Engineer: The target is tRNA lysidine(34) synthetase TilS from the Terrabacteria group, possibly a single domain of it: MENNNNVCRLLRNDYIEPLYIRTRKHGDKICSKGMTGHQKVKDIFIDKKIPMKDRDLWPIVVDATDTIIWIPGIKKSKIDKSNKEKYDIILKYY

The starting antibody Fv, numbered sequentially along each chain, is: VH: EVQLVESGGGLVQPGGSLRLSCAASEITSDKYVDRWVRQAPGKGLEWVSDISSYDTTFYADSVKGRFSISRDNSKNTMYLQMSDLRAEDTAVYYCARIEKEKGEIKRVWGQGTTVTVSS VL: DIQMTQSPASLSASVGDRVTISCQASQDIGDYLNWYQHKPGRAPKLLIFDATKLDTGVPSRFSGSGSGTHFTLTISSLQPEDIATYYCLQSFTFPLTFGGGTKVEIK

The predicted pose of the binder on its target:
């Protein structure tokens, strides 16, 4: 399930612990997997047609530096590993 | 390698205020966490506060509402503004930086600064 | 908040003895457990991260084991320079929490 946005696989050296969950902040951006730059979270929610009522409640997984790692169900960052790559932990969104 | 130097400790009366500084010797990464940890006399280590390189802050419950962590990037310095100080805040305060540099997590500590809250 | 319970609070052992220190988390923290050595007048020193991994430059007589809620730090052959207080730290979630510490002394 390499493109499953409900699963995120990480190497421990790719982030600074602890990971935590928050809601979006003004100016949030993610370095999306497969891209050479940042995408604004605002634009991702618009493109995915996320209802306005859900946008401020949607979970966003970040590391201790406040770098966005994963928007569960929606988008993974470039540090996400495929199931064919080495990883240390797996995160699942149900 | 970055080095951290704390300053600003001293003697202060209960209810008083004090600002601690933690100066970093160089800019090495754009993604890091700065941390305060303290040790009261005869007690163990206690985490106090974190600030990320993007200014997201976290506090221990024991200091929430009284302490404020901040950073001045022009001086490579983070601060811990302590207000409404109490006897239990007496401790040696250590600063630390955790950063990712060239695929490796590096952890650097200062040598500590002492805060004494006494009448 | 995750409470970290450390035992014993202190111990005294001879040079060359095997020393084991325990740390228990109030909930499953996976492998997000670090061990620190702290000597008076010095900054805390990281020994073990990810429950079992030795930090660079730390002597191989130190080892960590455990996962989930139960963790141990072992010193296979105690040396005079190992006199210190040892702390576990969970880094699974905020707030970060230390164990109460274990003071290690030489007889």
């Amino acid at each position: 399930m390499e493109n499953n946005n409900n699963v995120c696989r990480l190497l421990r050296n790719d982030y600074i612990e602890p990971l935590y969950i928050r809601t979006r902040k003004h100016g949030d951006k993610i370095c999306s997997k497969g891209m050479t730059g940042h995408q604004k979270v605002k634009d991702i929610f618009i493109d995915k047609k996320i209802p306005m009522k859900d946008r401020d409640l949607w979970p966003i997984v970040v590391d201790a530096t406040d770098t966005i790692i994963w928007i569960p169900g929606i988008k993974k960052s470039k540090i996400d590993k495929s199931n064919k790559e080495k990883y240390d932990i797996i995160l699942k969104y149900y | 390698e970055v080095q951290l130097v704390e300053s600003g400790g001293g003697l202060v009366q209960p209810g008083g205020s004090l600002r601690l500084s933690c100066a970093a010797s160089e800019i090495t990464s754009d993604k890091y966490v700065d941390r305060w940890v303290r040790q009261a006399p005869g007690k163990g280590l206690e985490w106090v506060s974190d600030i990320s390189s993007y200014d997201t802050t976290f506090y221990a419950d024991s200091v929430k509402g009284r302490f404020s962590i901040s950073r001045d990037n022009s001086k490579n310095t983070m601060y811990l503004q302590m207000s409404d100080l109490r006897a239990e805040d007496t401790a040696v305060y250590y600063c630390a930086r955790i950063e990712k540099e060239k695929g490796e997590i590096k952890r650097v500590w200062g040598q500590g600064t002492t805060v004494t809250v006494s009448s | 908040d995750i409470q970290m319970t450390q035992s014993p609070a202190s111990l005294s052992a001879s040079v060359g003895d095997r020393v084991t220190i325990s740390c228990q988390a109030s909930q499953d923290i996976g492998d997000y457990l670090n061990w620190y050595q702290h000597k008076p007048g010095r900054a805390p020193k990281l020994l073990i991260f990810d429950a079992t991994k030795l930090d660079t430059g730390v002597p191989s007589r130190f080892s960590g084991s455990g996962s989930g809620t139960h963790f141990t730090l072992t010193i296979s052959s105690l040396q005079p320079e190992d006199i210190a207080t040892y702390y576990c730290l969970q880094s699974f979630t905020f707030p970060l929490t230390f164990g109460g510490g274990t003071k290690v002394e030489i007889k």

Analyst: Every structure and outcome here is a computed prediction, with nothing measured.

Engineer: Classify the effect of VH V33P with VH S52K on binding.

Analyst: Sharply decreased, by prediction. In the parent, Val33 in CDR-H1 rests against target Ala64 and Thr65, and Ser52 in CDR-H2 hydrogen-bonds to the Thr65 backbone. The variant has no reliable pose. Proline may distort the backbone, or lysine may be too long.

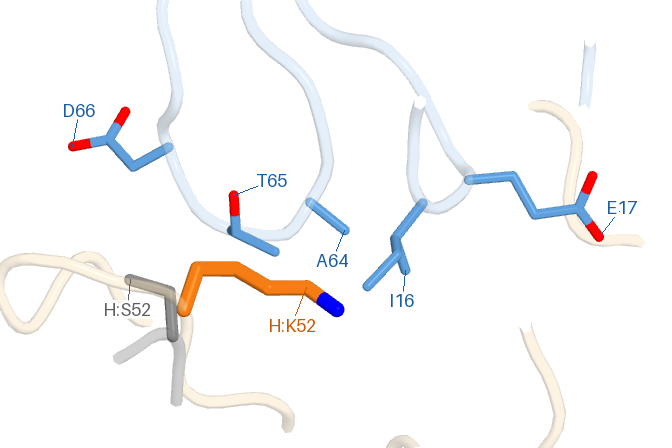
VH S52K is laid onto the parent's pose near target Ala64, Thr65 and Asp66, with the old side chain gray, the new orange and the target blue. In every panel, a dashed line is a polar contact in that particular model; the text follows the consensus of the predictions, so the two can differ.

Engineer: Would VH V33I with VL Y32K and L96K make a stronger or weaker candidate?

Analyst: Much weaker, it seems, with no dependable placement. Tyr32 in CDR-L1 normally lies against target Arg12 and Glu17 and hydrogen-bonds to Tyr15, while Leu96 in CDR-L3 meets Pro18. Charged lysines probably suit these packing roles poorly, though blame can't be assigned.

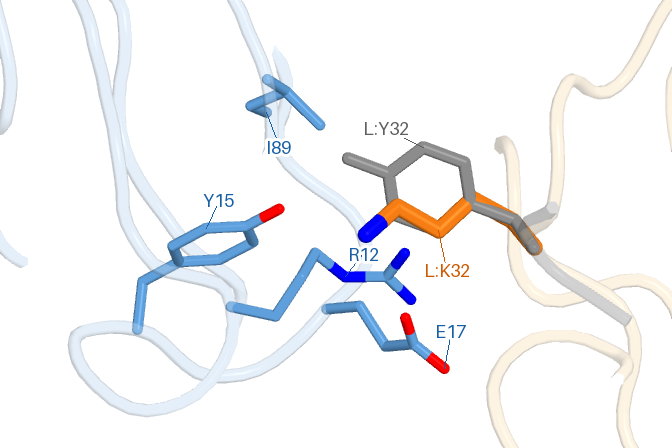
VL Y32K is overlaid on the parent's pose beside target Arg12, Tyr15 and Glu17.

Engineer: In which direction does VH Y54D push binding?

Analyst: Nowhere; predicted binding stays about level. The CDR-H2 tyrosine leans on target Asp66, whereas aspartate only grazes Thr65 and Asp66, and VH Ser52 loses its hydrogen bond. Neither ring nor bond appears essential.

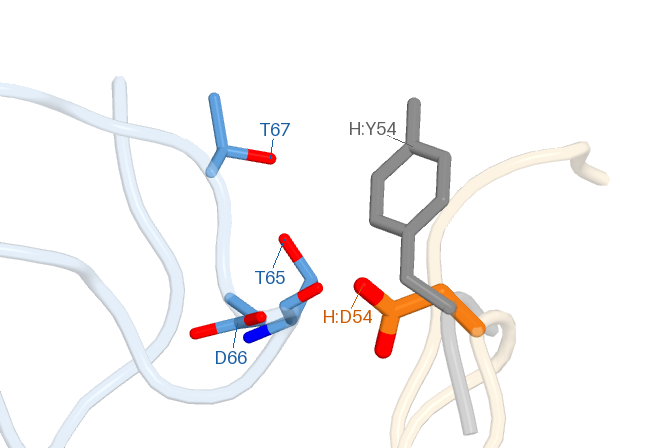
VH Y54D is shown with target Thr65, Asp66 and Thr67.

Engineer: Up, down or flat after VL F94M?

Analyst: Down, in the prediction. Both CDR-L3 side chains touch target Pro18, but a flat ring may cover proline better than flexible methionine. VH Val33 also loses target Thr65, and a new salt bridge from VL Asp31 to target Arg12 doesn't compensate.

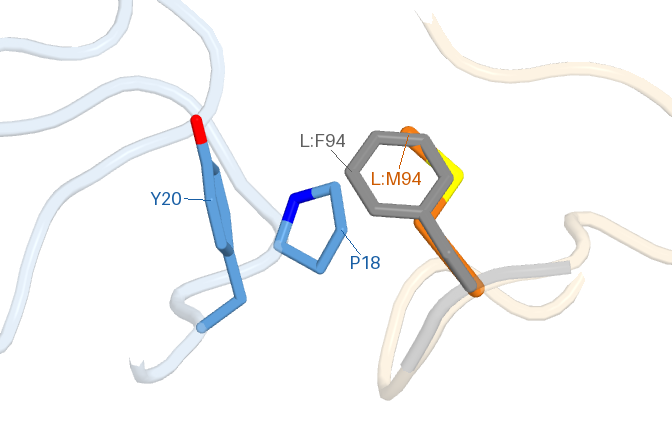
VL F94M is shown with target Pro18 and Tyr20.

Engineer: Is VH V33E with VH G103Y and I105L likely to hurt?

Analyst: Yes, it likely hurts badly, leaving no credible pose. In the parent, Gly103 and Ile105 in CDR-H3 just brush the target around Asn13. Tyrosine could crowd that loop, or glutamate could bury a charge beside target Ala64.

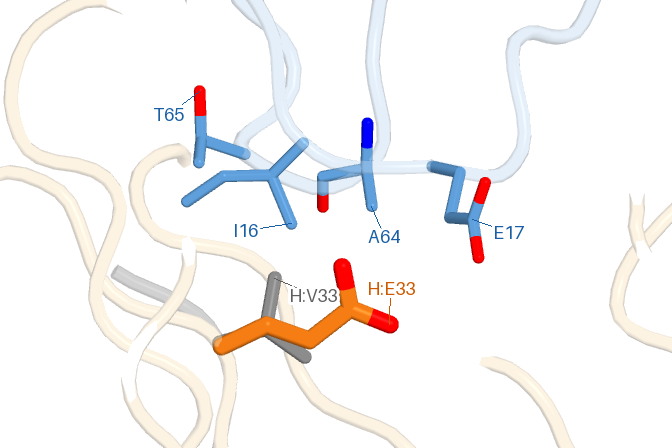
VH V33E is superimposed on the parent's pose near target Ile16, Glu17 and Ala64.

Engineer: How would you classify VL D31S?

Analyst: Predicted binding is increased, making this design the parent. The CDR-L1 aspartate hardly reaches target Arg12, while serine hydrogen-bonds to it. VL Asp50 also stops sitting close to target Glu17, so less repulsion may contribute.

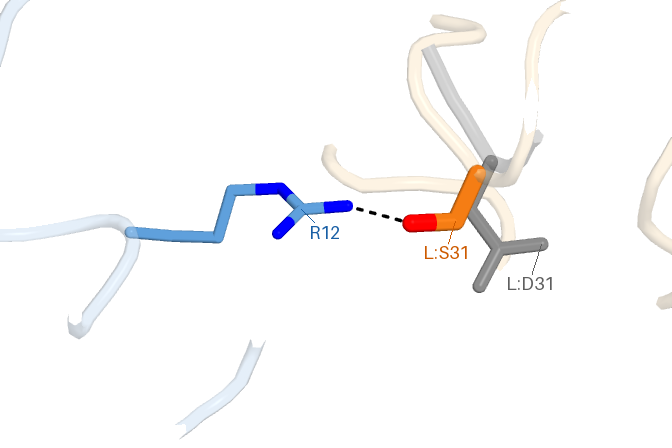
VL D31S is shown with target Arg12.

Engineer: Is VL S91T a stronger or weaker candidate?

Analyst: Neither; it seems equivalent, so the parent stays. Both residues at this CDR-L3 position nestle against target Glu17 and hydrogen-bond to it. Threonine keeps the hydroxyl, and its extra methyl apparently fits.

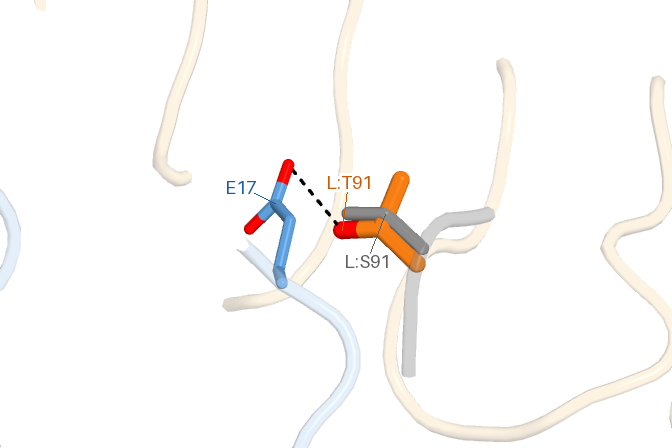
VL S91T is shown with target Glu17.

Engineer: Which way does VL L96Y push binding?

Analyst: Steeply downward, as modelled. Leucine sits against target Pro18, but tyrosine yields no trustworthy pose. The space is probably too tight for its ring and hydroxyl.

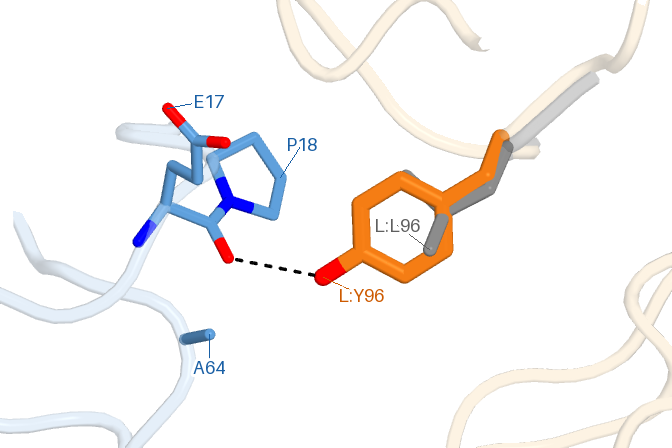
VL L96Y is laid onto the parent's pose among target Glu17, Pro18 and Ala64.

Engineer: Up, down or flat after VH Y54E with VL F94W?

Analyst: Up, by prediction, and both carry forward. Glutamate touches target Asp66 as tyrosine does, while tryptophan extends phenylalanine's Pro18 contact to target Tyr20 and Ala64. That broader cover plausibly drives the gain, though it isn't isolated. The gain comes despite lost hydrogen bonds from VH Ser52 and Thr56 to target Thr65 and Lys25, and VH Val33 slipping off Thr65.

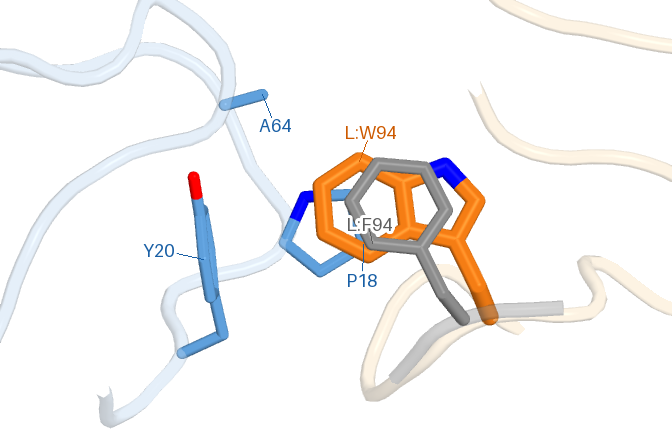
VL F94W is shown with target Pro18, Tyr20 and Ala64.

Engineer: Is VH V33L with VH R107K likely to hurt?

Analyst: No, the interaction probably stays the same, and neither is kept. Leucine retains valine's contact with target Ala64 and adds Ile16, without evident benefit. At 107 in CDR-H3, neither arginine nor lysine steadily touches the target.

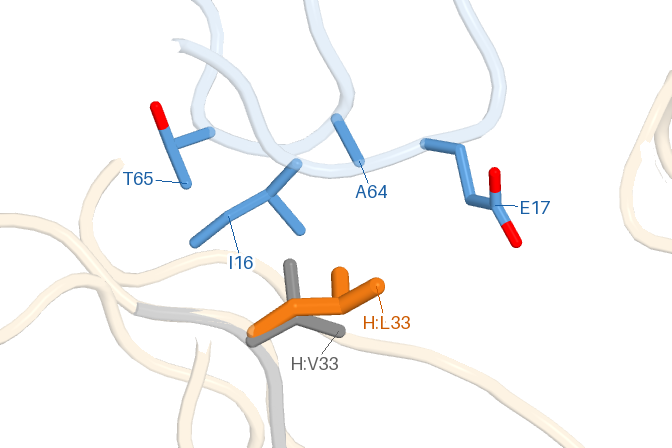
VH V33L is shown with target Ile16, Ala64 and Thr65.

Engineer: Classify the effect of VL S91W.

Analyst: Predicted binding is greatly decreased, and the pose becomes uncertain. Tryptophan removes the hydroxyl that bonds to target Glu17 and probably overfills a site that accepts serine or threonine.

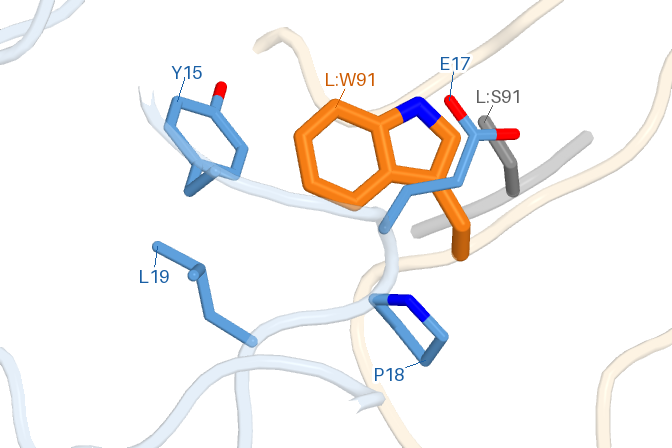
VL S91W is overlaid on the parent's pose near target Tyr15, Glu17 and Pro18.

Engineer: Stronger or weaker with VL W94R and L96I?

Analyst: Weaker, it seems. Arginine keeps target Pro18 but gives up Tyr20 and Ala64; isoleucine touches Pro18 as leucine does. VL Tyr32 also loses target Ile89, and VL Asn34 its hydrogen bond to Glu17. New hydrogen bonds from VH Thr56 and Lys100 don't rescue it. I suspect the missing ring, but isoleucine may contribute.

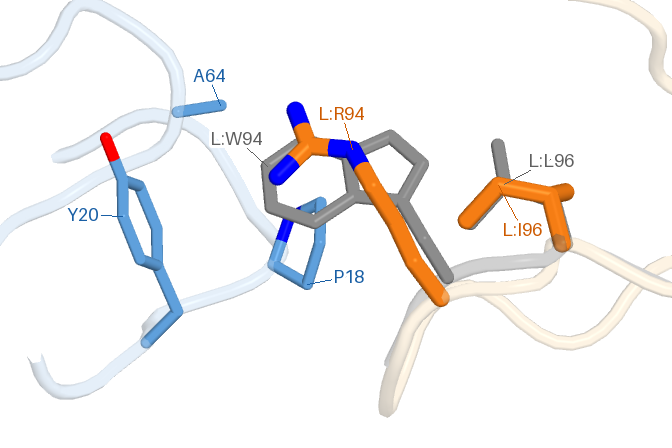
VL W94R and L96I are shown with target Pro18, Tyr20 and Ala64.

Engineer: In which direction does VH S52N move binding?

Analyst: It stays put in the prediction, so serine remains. Asparagine preserves the contact with target Thr65 and adds a hydrogen bond to the Ala64 backbone. That bond may merely replace one with water.

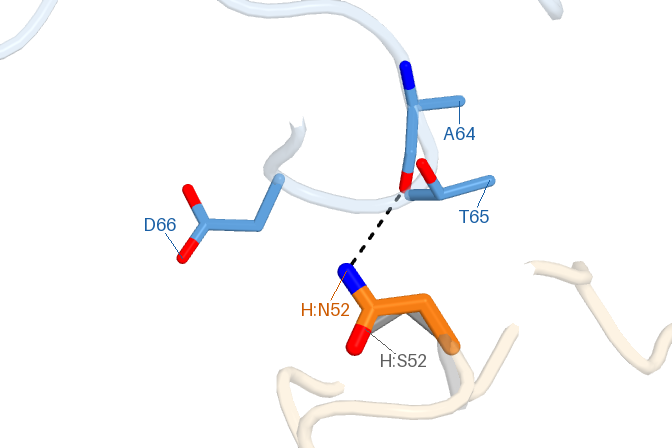
VH S52N is shown with target Ala64, Thr65 and Asp66.

Engineer: Up, down or flat after VH V33L with VL D50Y and S91T?

Analyst: Up, as computed, and all three enter the parent. Asp50 in CDR-L2 touches target Arg12 but lies near the like-charged Asp88. Tyrosine removes that repulsion, rests against both and hydrogen-bonds to the Asp88 backbone. Leu33 again adds target Ile16, and Thr91 holds Glu17. Those two look neutral in earlier designs, so tyrosine is the likeliest contributor, though it is never tried alone.

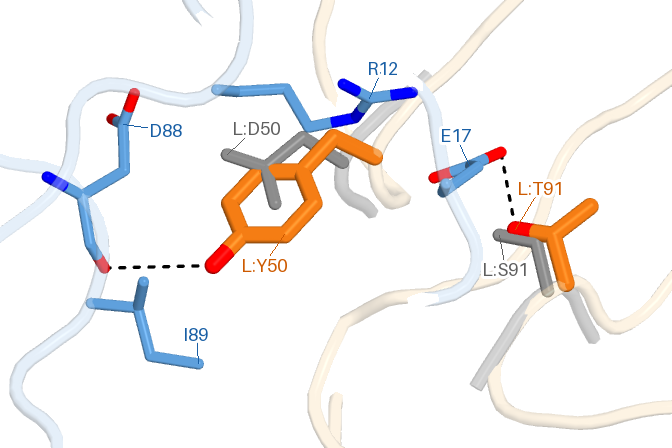
VL D50Y and S91T are shown with target Arg12, Glu17 and Asp88.

Engineer: Is VH S52F likely to hurt?

Analyst: Yes, it likely does, and the parent stands. Phenylalanine spreads from serine's Thr65 contact onto target Tyr20, Ala64 and Asp66. However, VH Glu54 loses Asp66, and VH Lys100 trades target Asp14 for Tyr15 and a salt bridge with Asp63. The bulky ring may displace neighbouring loops.

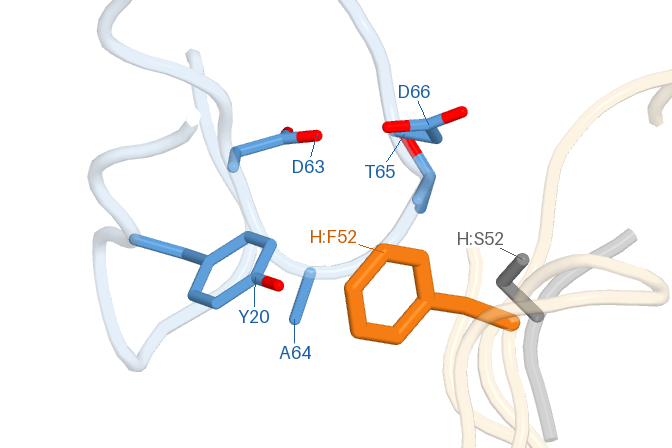
VH S52F is shown with target Tyr20, Ala64, Thr65 and Asp66.

Engineer: Which design is best overall?

Analyst: The one carrying VH V33L and Y54E with VL D31S, D50Y, S91T and F94W. It is predicted to bind far better than the start, with a confidently modelled interface: VH: EVQLVESGGGLVQPGGSLRLSCAASEITSDKYLDRWVRQAPGKGLEWVSDISSEDTTFYADSVKGRFSISRDNSKNTMYLQMSDLRAEDTAVYYCARIEKEKGEIKRVWGQGTTVTVSS VL: DIQMTQSPASLSASVGDRVTISCQASQDIGSYLNWYQHKPGRAPKLLIFYATKLDTGVPSRFSGSGSGTHFTLTISSLQPEDIATYYCLQTFTWPLTFGGGTKVEIK

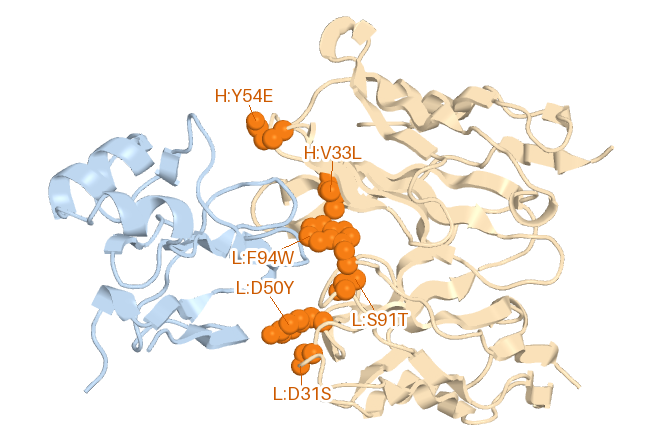
The final complex shows the target in pale blue, the binder in pale orange and the changed side chains as orange spheres.

Engineer: What does this target want from a binder?

Analyst: The predictions favor a broad aromatic at VL 94 across target Pro18, Tyr20 and Ala64, with leucine at VL 96. Target Glu17 suits a small hydroxyl side chain at VL 91, supported by VL Tyr32 and Asn34. Around target Arg12 and Asp88, they favor tyrosine at VL 50 and serine at VL 31 over aspartates, although the serine's hydrogen bond is not evident in the final design.

Target Ile16 and Ala64 suit aliphatic partners, with valine or leucine at VH 33 and isoleucine at VH 98. VH 52 does best small and polar beside target Thr65, while VH 54 is tolerant. The predictions disfavor large rings at VL 91, VL 96 and VH 52, and flexible side chains in place of the ring at VL 94. Designs adding charge at VH 33 or 52, or VL 32 or 96, also fare badly, though only in combinations.